The target was a DUF2384 domain-containing protein from Alphaproteobacteria.

Target sequence: MFRAVVRLFALWELTDEQASLLVDLPLRTFRRWKAGDLGRIDRDGKARLSNLMGIHKALRVIFSEPARGYRWIKAPNEAFGGRSALEIMLGGELTDLMRVRRYLDAERGSW

Starting binder sequence: MRELYLKVLEKVLKKAEEEVRKEIEKIMNAFPDEDGAEEVYIFELLESGDPEDVKKGEKLEKFLDDFYAELHKLMKENPKYKKFRNREELENQ

Predicted complex (target, then binder):
Amino acid sequence: MFRAVVRLFALWELTDEQASLLVDLPLRTFRRWKAGDLGRIDRDGKARLSNLMGIHKALRVIFSEPARGYRWIKAPNEAFGGRSALEIMLGGELTDLMRVRRYLDAERGSW
Amino acid sequence: MRELYLKVLEKVLKKAEEEVRKEIEKIMNAFPDEDGAEEVYIFELLESGDPEDVKKGEKLEKFLDDFYAELHKLMKENPKYKKFRNREELENQ
């Protein structure tokens, strides 16, 4: 799952600094894991990865053109008070990821 | 939407090459309660750094492309999914 999220971060064109905040890792640790020296992922880390892939899945349902979804994550958004979804997630809490995930789940409709 | 997801998944799997279908079904069987486990697996292959894994991931990525294309087709053609029309609003924020 970690490598899948690394690909997602590349699609979103995030810096390593931004990416490390979303997965709650020190920058050096994130870079080591990205390079293949993957450590143990705890329960919080697994929840973060799951929410990030859930956000991706929701965007792929909502936007028929994938690139529009990738741009949406960085774009100013009235639903977030003018901040982007990325700016919300950079708050660094699991609940920040869940807030964005729940917003997108509501927009695509109930499963 | 889960019903639509499963319907599209079944339809695309029926048309997939046997090798692709077997791989996707293995993942679905291993993670029966986890929607999108196949996409996670495919992304893992593409980011593996191993040329054989990347080649396999690219082959399976066509399955994802076909899945989303069929999903979007059905959502556009079926009035019961019109509740998703807020996409243009979401897009323009």
């Amino acid at each position: 799952m970690f490598r899948a999220v690394v690909r997602l971060f590349a699609l979103w064109e995030l810096t390593d600094e931004q990416a490390s905040l979303l997965v709650d890792l020190p920058l050096r640790t994130f870079r080591r894991w990205k390079a293949g020296d993957l450590g143990r992922i705890d329960r919080d880390g697994k929840a973060r990865l799951s929410n990030l892939m859930g956000i991706h899945k929701a965007l792929r349902v909502i936007f028929s053109e994938p690139a529009r979804g990738y741009r949406w994550i960085k774009a100013p958004n009235e639903a977030f008070g003018g901040r982007s979804a990325l700016e919300i997630m950079l708050g660094g809490e699991l609940t920040d990821l869940m807030r964005v995930r729940r917003y997108l789940d509501a927009e695509r409709g109930s499963w | 939407m889960r019903e639509l997801y499963l319907k599209v998944l079944e339809k695309v799997l029926k048309k997939a090459e046997e090798e692709v279908r077997k791989e996707i079904e293995k993942i679905m069987n291993a993670f029966p309660d986890e929607d999108g486990a196949e996409e996670v697996y495919i992304f893992e292959l593409l980011e593996s750094g191993d040329p054989e894994d990347v080649k396999k991931g690219e082959k399976l990525e066509k399955f994802l492309d076909d899945f989303y294309a069929e999903l979007h087709k059905l959502m556009k053609e079926n009035p019961k999914y019109k509740k998703f029309r807020n996409r243009e609003e979401l897009e323009n924020q």

All structures and binding effects described here were predicted from modelled interfaces, not measured.

## Mutant 1

Predicted affinity after E38I and F84Y stood above that of the starting binder, and this mutant became the parent, the best design so far. Binder position 38 made no steady contact before or after. In a binder loop, Tyr84 kept the phenylalanine's contact with target Arg108 and also reached Gly109, while binder Asp35 gained a salt bridge to target Arg101. Neither swap could be credited alone.

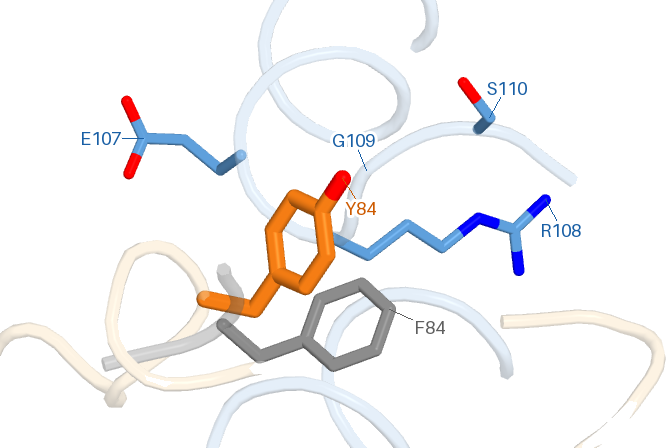
F84Y beside target Glu107, Arg108, Gly109 and Ser110, with the old side chain gray, the new one orange and target residues blue. Dashes in these pictures mark polar contacts in a single prediction; the text goes by what most predictions agree on, which may be fewer bonds.

## Mutant 2

Introduced into the parent, E44L lowered predicted affinity and was dropped. Glu44, in the binder's third helix, had hydrogen-bonded to the backbone of target Met1 and Ala4 and formed a salt bridge with Arg3. Leucine still touched Arg3 and Ala4, but evidently could not make up for the carboxylate's polar bonds.

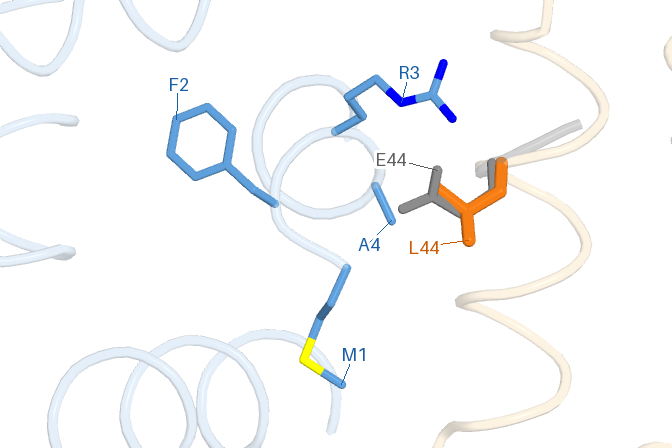
E44L beside target Met1, Phe2, Arg3 and Ala4.

## Mutant 3

After L71W, predicted binding improved, and the swap was kept. Leu71, in the binder's fourth helix, had only grazed target Val61. Tryptophan lay against that valine and hydrogen-bonded to its backbone. The indole probably helped by offering both a broad nonpolar face and an NH donor.

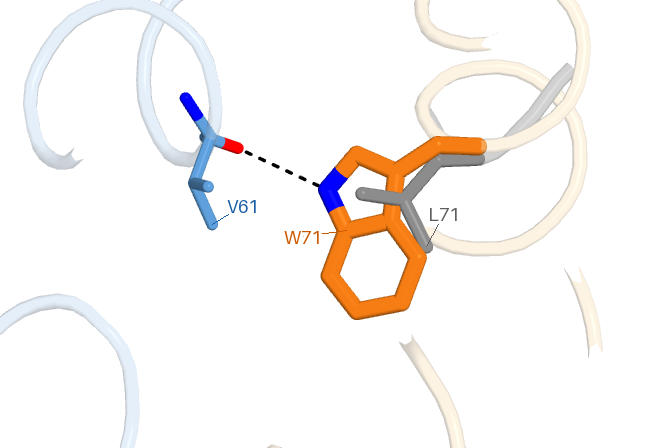
L71W beside target Val61.

## Mutant 4

With V40A, W71L, E88S and E91L, predicted affinity decreased, and the parent stayed. Binder Ser88 hydrogen-bonded to the backbone of target Ile62, and Leu91 met target Ile62, Phe63, Tyr103 and Glu107. However, binder Ala40 lost target Met1, and Leu71 gave up the hold on target Val61. These losses apparently outweighed the additions.

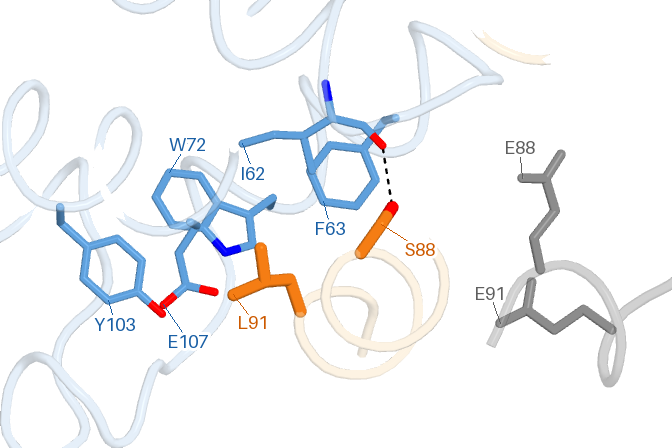
E91L and E88S beside target Ile62, Phe63, Trp72, Tyr103 and Glu107, with the old binder laid onto the new pose.

## Mutant 5

Predicted affinity after M1F and G36D fell far below the parent's, and both were discarded. At the binder's N-terminus, phenylalanine kept target Trp111 but traded Gly109 for Val61 and Arg108, while loop residue Asp36 met target Met53. The binder shifted, and its Asp35 lost a salt bridge to target Lys57. Either the bulkier ring or the loss of a flexible glycine might have disturbed the fit.

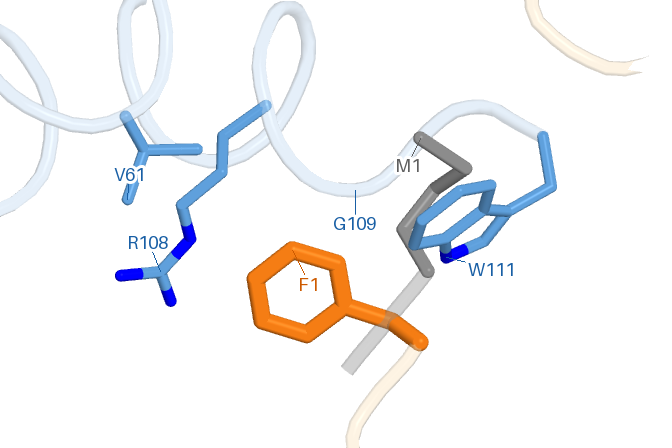
M1F beside target Val61, Arg108, Gly109 and Trp111.

## Mutant 6

Introduced together, E47D, Y68H, K80D and Y81N severely compromised predicted affinity and were dropped. Binder Asp47 preserved the salt bridge to target Arg7, but His68 only brushed target Arg60 and Val61, where tyrosine had rested. Binder loop positions 80 and 81 lost target Gly109 and Arg108, respectively. The smaller side chains probably left too little surface in contact.

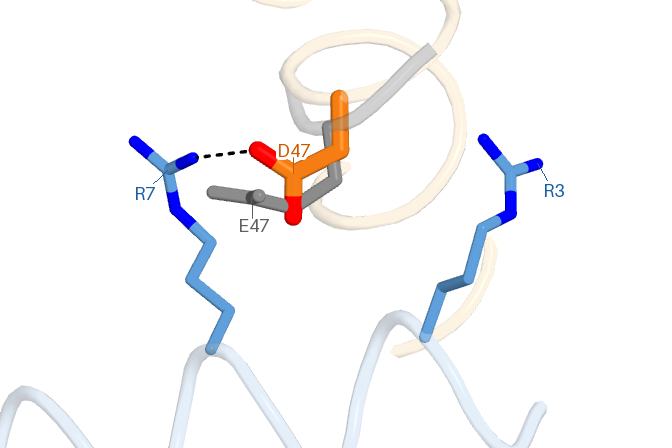
E47D beside target Arg3 and Arg7.

## Mutant 7

After K22R, predicted binding was essentially unchanged, and the parent was retained. Neither lysine nor arginine at this site in the binder's second helix steadily touched the target, and the charge was conserved.

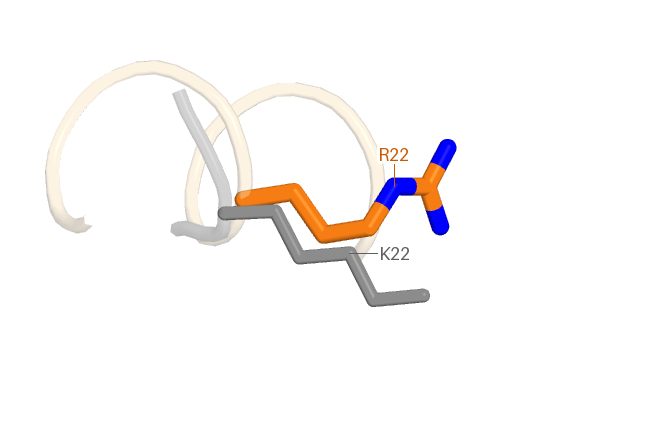
K22R, with no target residue close enough to be drawn.

## Mutant 8

As a result of E34F and K80M, predicted affinity decreased, so neither was kept. Binder loop residue Glu34 had hydrogen-bonded to target Ser50, whereas phenylalanine found no steady partner. Binder Met80 touched target Gly109 as lysine had. The missing hydrogen bond was the likelier cause, though the swaps were not separated.

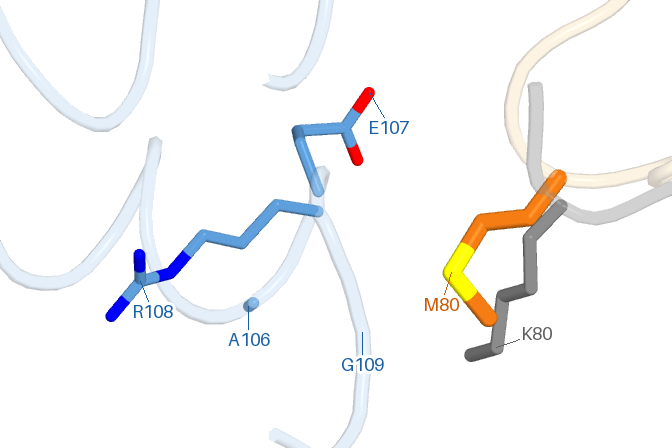
K80M beside target Ala106, Glu107, Arg108 and Gly109.

## Mutant 9

Predicted affinity after K76R, R85V, N86D and L90F stood above the parent's, and all were carried forward. None of the old residues had made steady contact. Binder loop residue Asp86 now formed a backbone hydrogen bond with target Ile62, hydrogen bonds with Ser64 and a salt bridge with Arg68. Phe90, in the binder's fifth helix, settled against target Phe63 and Glu107. With binder Arg76 uninvolved and Val85 marginal, this polar anchor and neighboring ring plausibly supplied the gain.

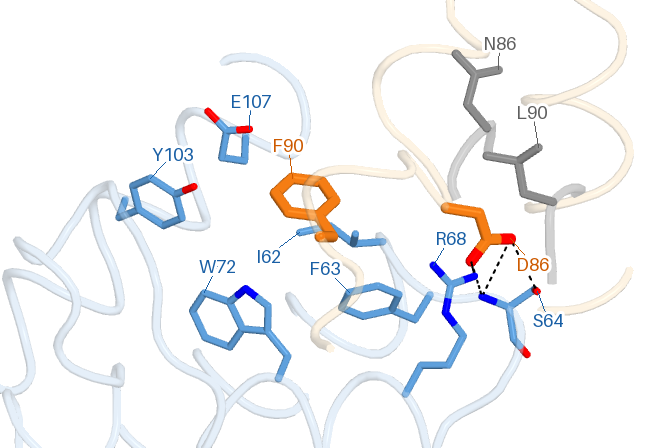
N86D and L90F beside target Ile62, Phe63, Ser64, Arg68, Trp72, Tyr103 and Glu107, with the old binder laid onto the new pose.

## Mutant 10

Introduced into the parent, V85Y, D86N, E91M and N92Y weakened predicted affinity and were set aside. Binder Met91 and Tyr92 both reached target Phe63 and Trp72, but Tyr85 and Asn86 had no steady partners. Neutralizing binder positions 86 and 91 removed their salt bridges to target Arg68, and the new packing apparently did not repay the lost anchor.

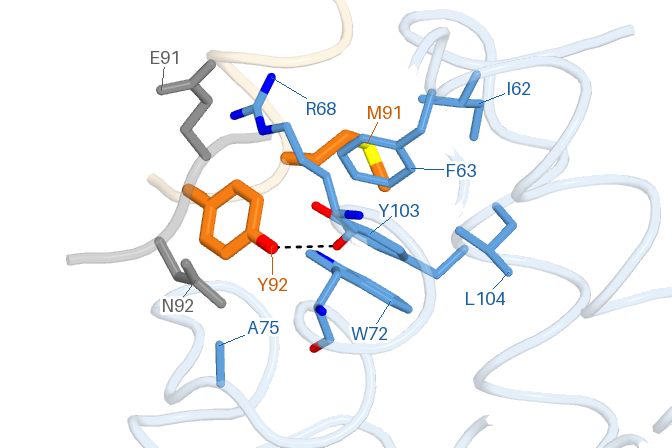
E91M and N92Y beside target Ile62, Phe63, Arg68, Trp72, Ala75, Tyr103 and Leu104, with the old binder laid onto the new pose.

## Mutant 11

After V40S, F43E, Y84F and V85E, predicted binding was greatly reduced, and the parent stayed. Phe43, in the binder's third helix, had nestled among target Ala4, Arg7, Leu8, Leu11, Met53 and His56. Glutamate paired with Arg7 but left the leucines, Met53 and His56, and the binder shifted. Binder Ser40 also lost target Met53, Phe84 lost Gly109, and Glu85 made no steady contact. Replacing the ring with a charge at a largely nonpolar site probably cost most.

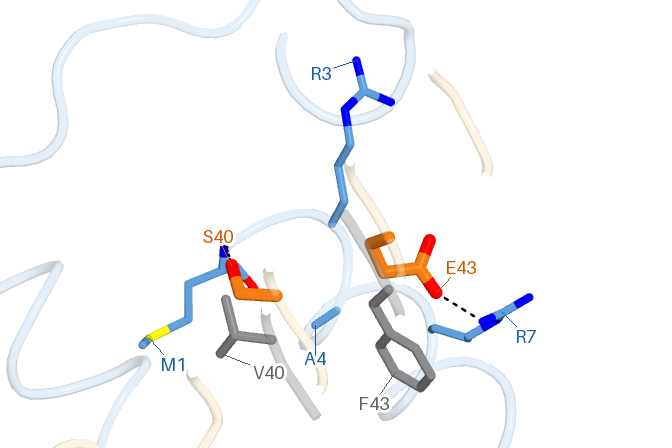
F43E and V40S beside target Met1, Arg3, Ala4 and Arg7, with the old binder laid onto the new pose.

## Mutant 12

With E39G, E47D, D65N and D86S, predicted affinity dropped sharply, and none was kept. Binder Gly39 lost target His56 and Lys57, and Asn65 retained only a hydrogen bond to target Arg60. Binder Asp47 and Ser86 failed to maintain the salt bridges to target Arg7 and Arg68, respectively. Shortening or removing so many acids likely suited this arginine-rich surface poorly.

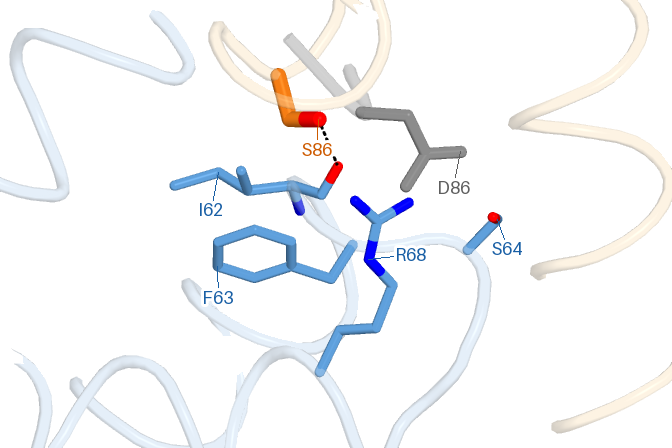
D86S beside target Ile62, Phe63, Ser64 and Arg68.

## Mutant 13

Predicted affinity after A30E and V40T stood above the parent's, making this the new parent. Binder position 30 made no steady contact either way, and Thr40, similar to valine in shape, touched the same target Met1 and Met53. The contacts did not explain the gain.

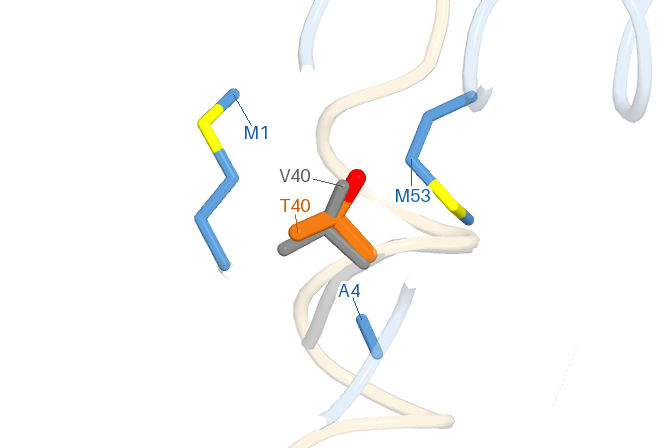
V40T beside target Met1, Ala4 and Met53.

## Mutant 14

Introduced alone, D86E compromised predicted affinity and was dropped. Binder Glu86 kept the hydrogen bonds to target Ile62 and Ser64 but lost the Phe63 contact and the Arg68 salt bridge. Since the charge was unchanged, the extra methylene probably misplaced the carboxylate.

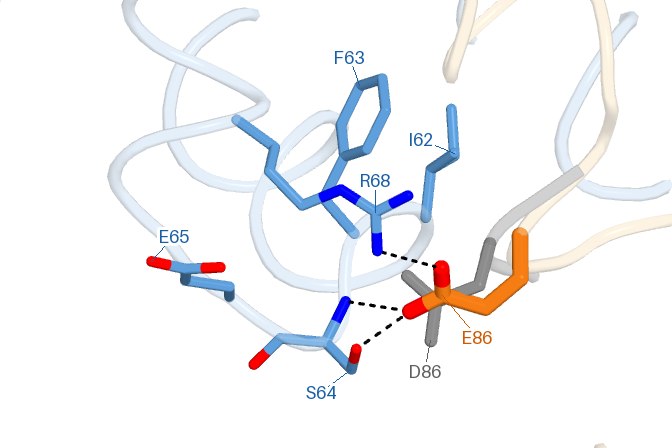
D86E beside target Ile62, Phe63, Ser64, Glu65 and Arg68.

## Mutant 15

After E34A, F43I, V85W and F90Y, predicted binding was much weaker, and the parent remained. Binder Ile43 reached only target Ala4 and Arg7, suggesting that nonpolar character without the ring's reach was insufficient. The binder also shifted, its Ala34 lost the bond to target Ser50, and its Trp85 and Tyr90 made no steady contact, so the cause was probably shared.

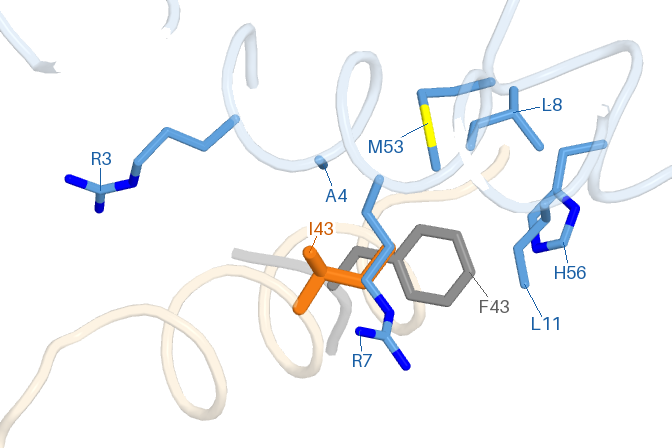
F43I beside target Arg3, Ala4, Arg7, Leu8, Leu11, Met53 and His56.

## Mutant 16

As a result of F43K and H72F, predicted affinity fell steeply, and both were discarded. Binder Lys43 merely skimmed target Arg7 and Leu11, its charge presumably unwelcome beside either. Phe72, in the binder's fourth helix, still lay along target Ile62 to Ser64, but could not reproduce histidine's hydrogen bonds to the backbone of target Arg60, Val61 and Phe63.

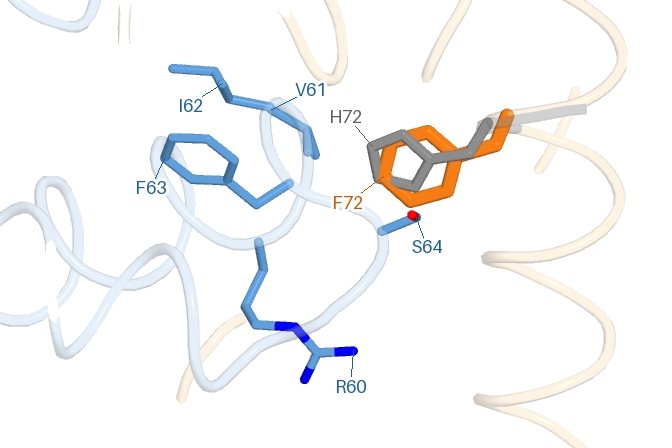
H72F beside target Arg60, Val61, Ile62, Phe63 and Ser64.

## Mutant 17

Predicted affinity after F43Y and L46S stood below the parent's, and neither was kept. Binder Tyr43 preserved most of the ring's contacts and hydrogen-bonded to target His56, but lost Leu8. Binder Ser46 replaced leucine's packing against target Arg7 with a hydrogen bond, and binder Glu47 lost its salt bridge to that arginine. The new polar bonds apparently fell short of what they displaced.

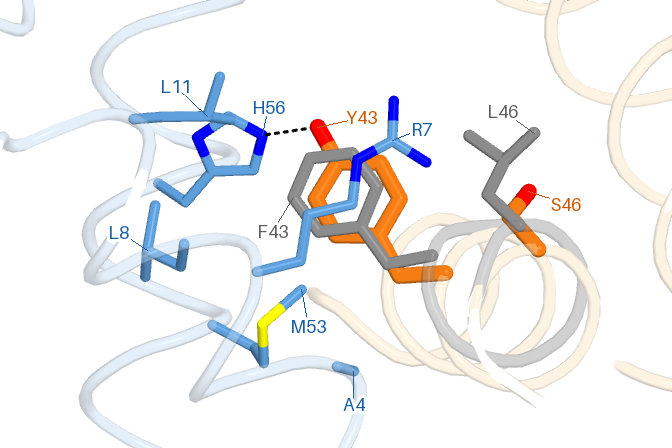
F43Y and L46S beside target Ala4, Arg7, Leu8, Leu11, Met53 and His56.

## What the predictions favored

The best design was mutant 13, carrying A30E, E38I, V40T, L71W, K76R, F84Y, R85V, N86D and L90F. Its modelled interface was confident, and its predicted binding far exceeded that of the starting binder.

Final binder sequence: MRELYLKVLEKVLKKAEEEVRKEIEKIMNEFPDEDGAIETYIFELLESGDPEDVKKGEKLEKFLDDFYAEWHKLMRENPKYKKYVDREEFENQ

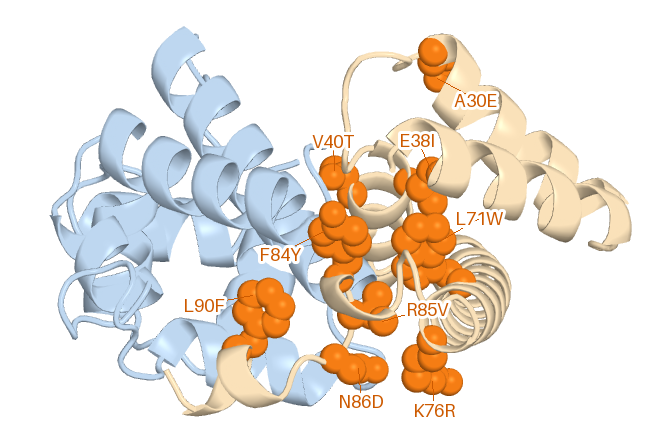
The final complex, with the target pale blue, the binder pale orange and side chains that differ from the start as orange spheres.

The predictions favored aromatic side chains on the target's nonpolar patches: binder Phe43 among target Ala4, Leu8, Leu11 and Met53, binder Tyr68 and Trp71 over target Val61, and binder Phe90 against target Ile62 and Phe63. Binder Trp71 and His72 also hydrogen-bonded to exposed target backbone around Val61.

Around these, the models favored acids of suitable length. Binder Glu44 engaged target Arg3 and the N-terminal backbone, and binder Asp86 engaged target Ser64 and Arg68. Binder Glu47 paired with target Arg7, Asp65 with Arg60, and Asp35 with Lys57, Arg101 and Arg108. Single swaps supported Glu44, Trp71 and Asp86 directly, while the other preferences were inferred from combined swaps or contacts.

The predictions argued against replacing binder Phe43, especially with a charged or smaller residue, against neutralizing or resizing the anchoring acids, and against giving up established polar bonds for extra nonpolar contact.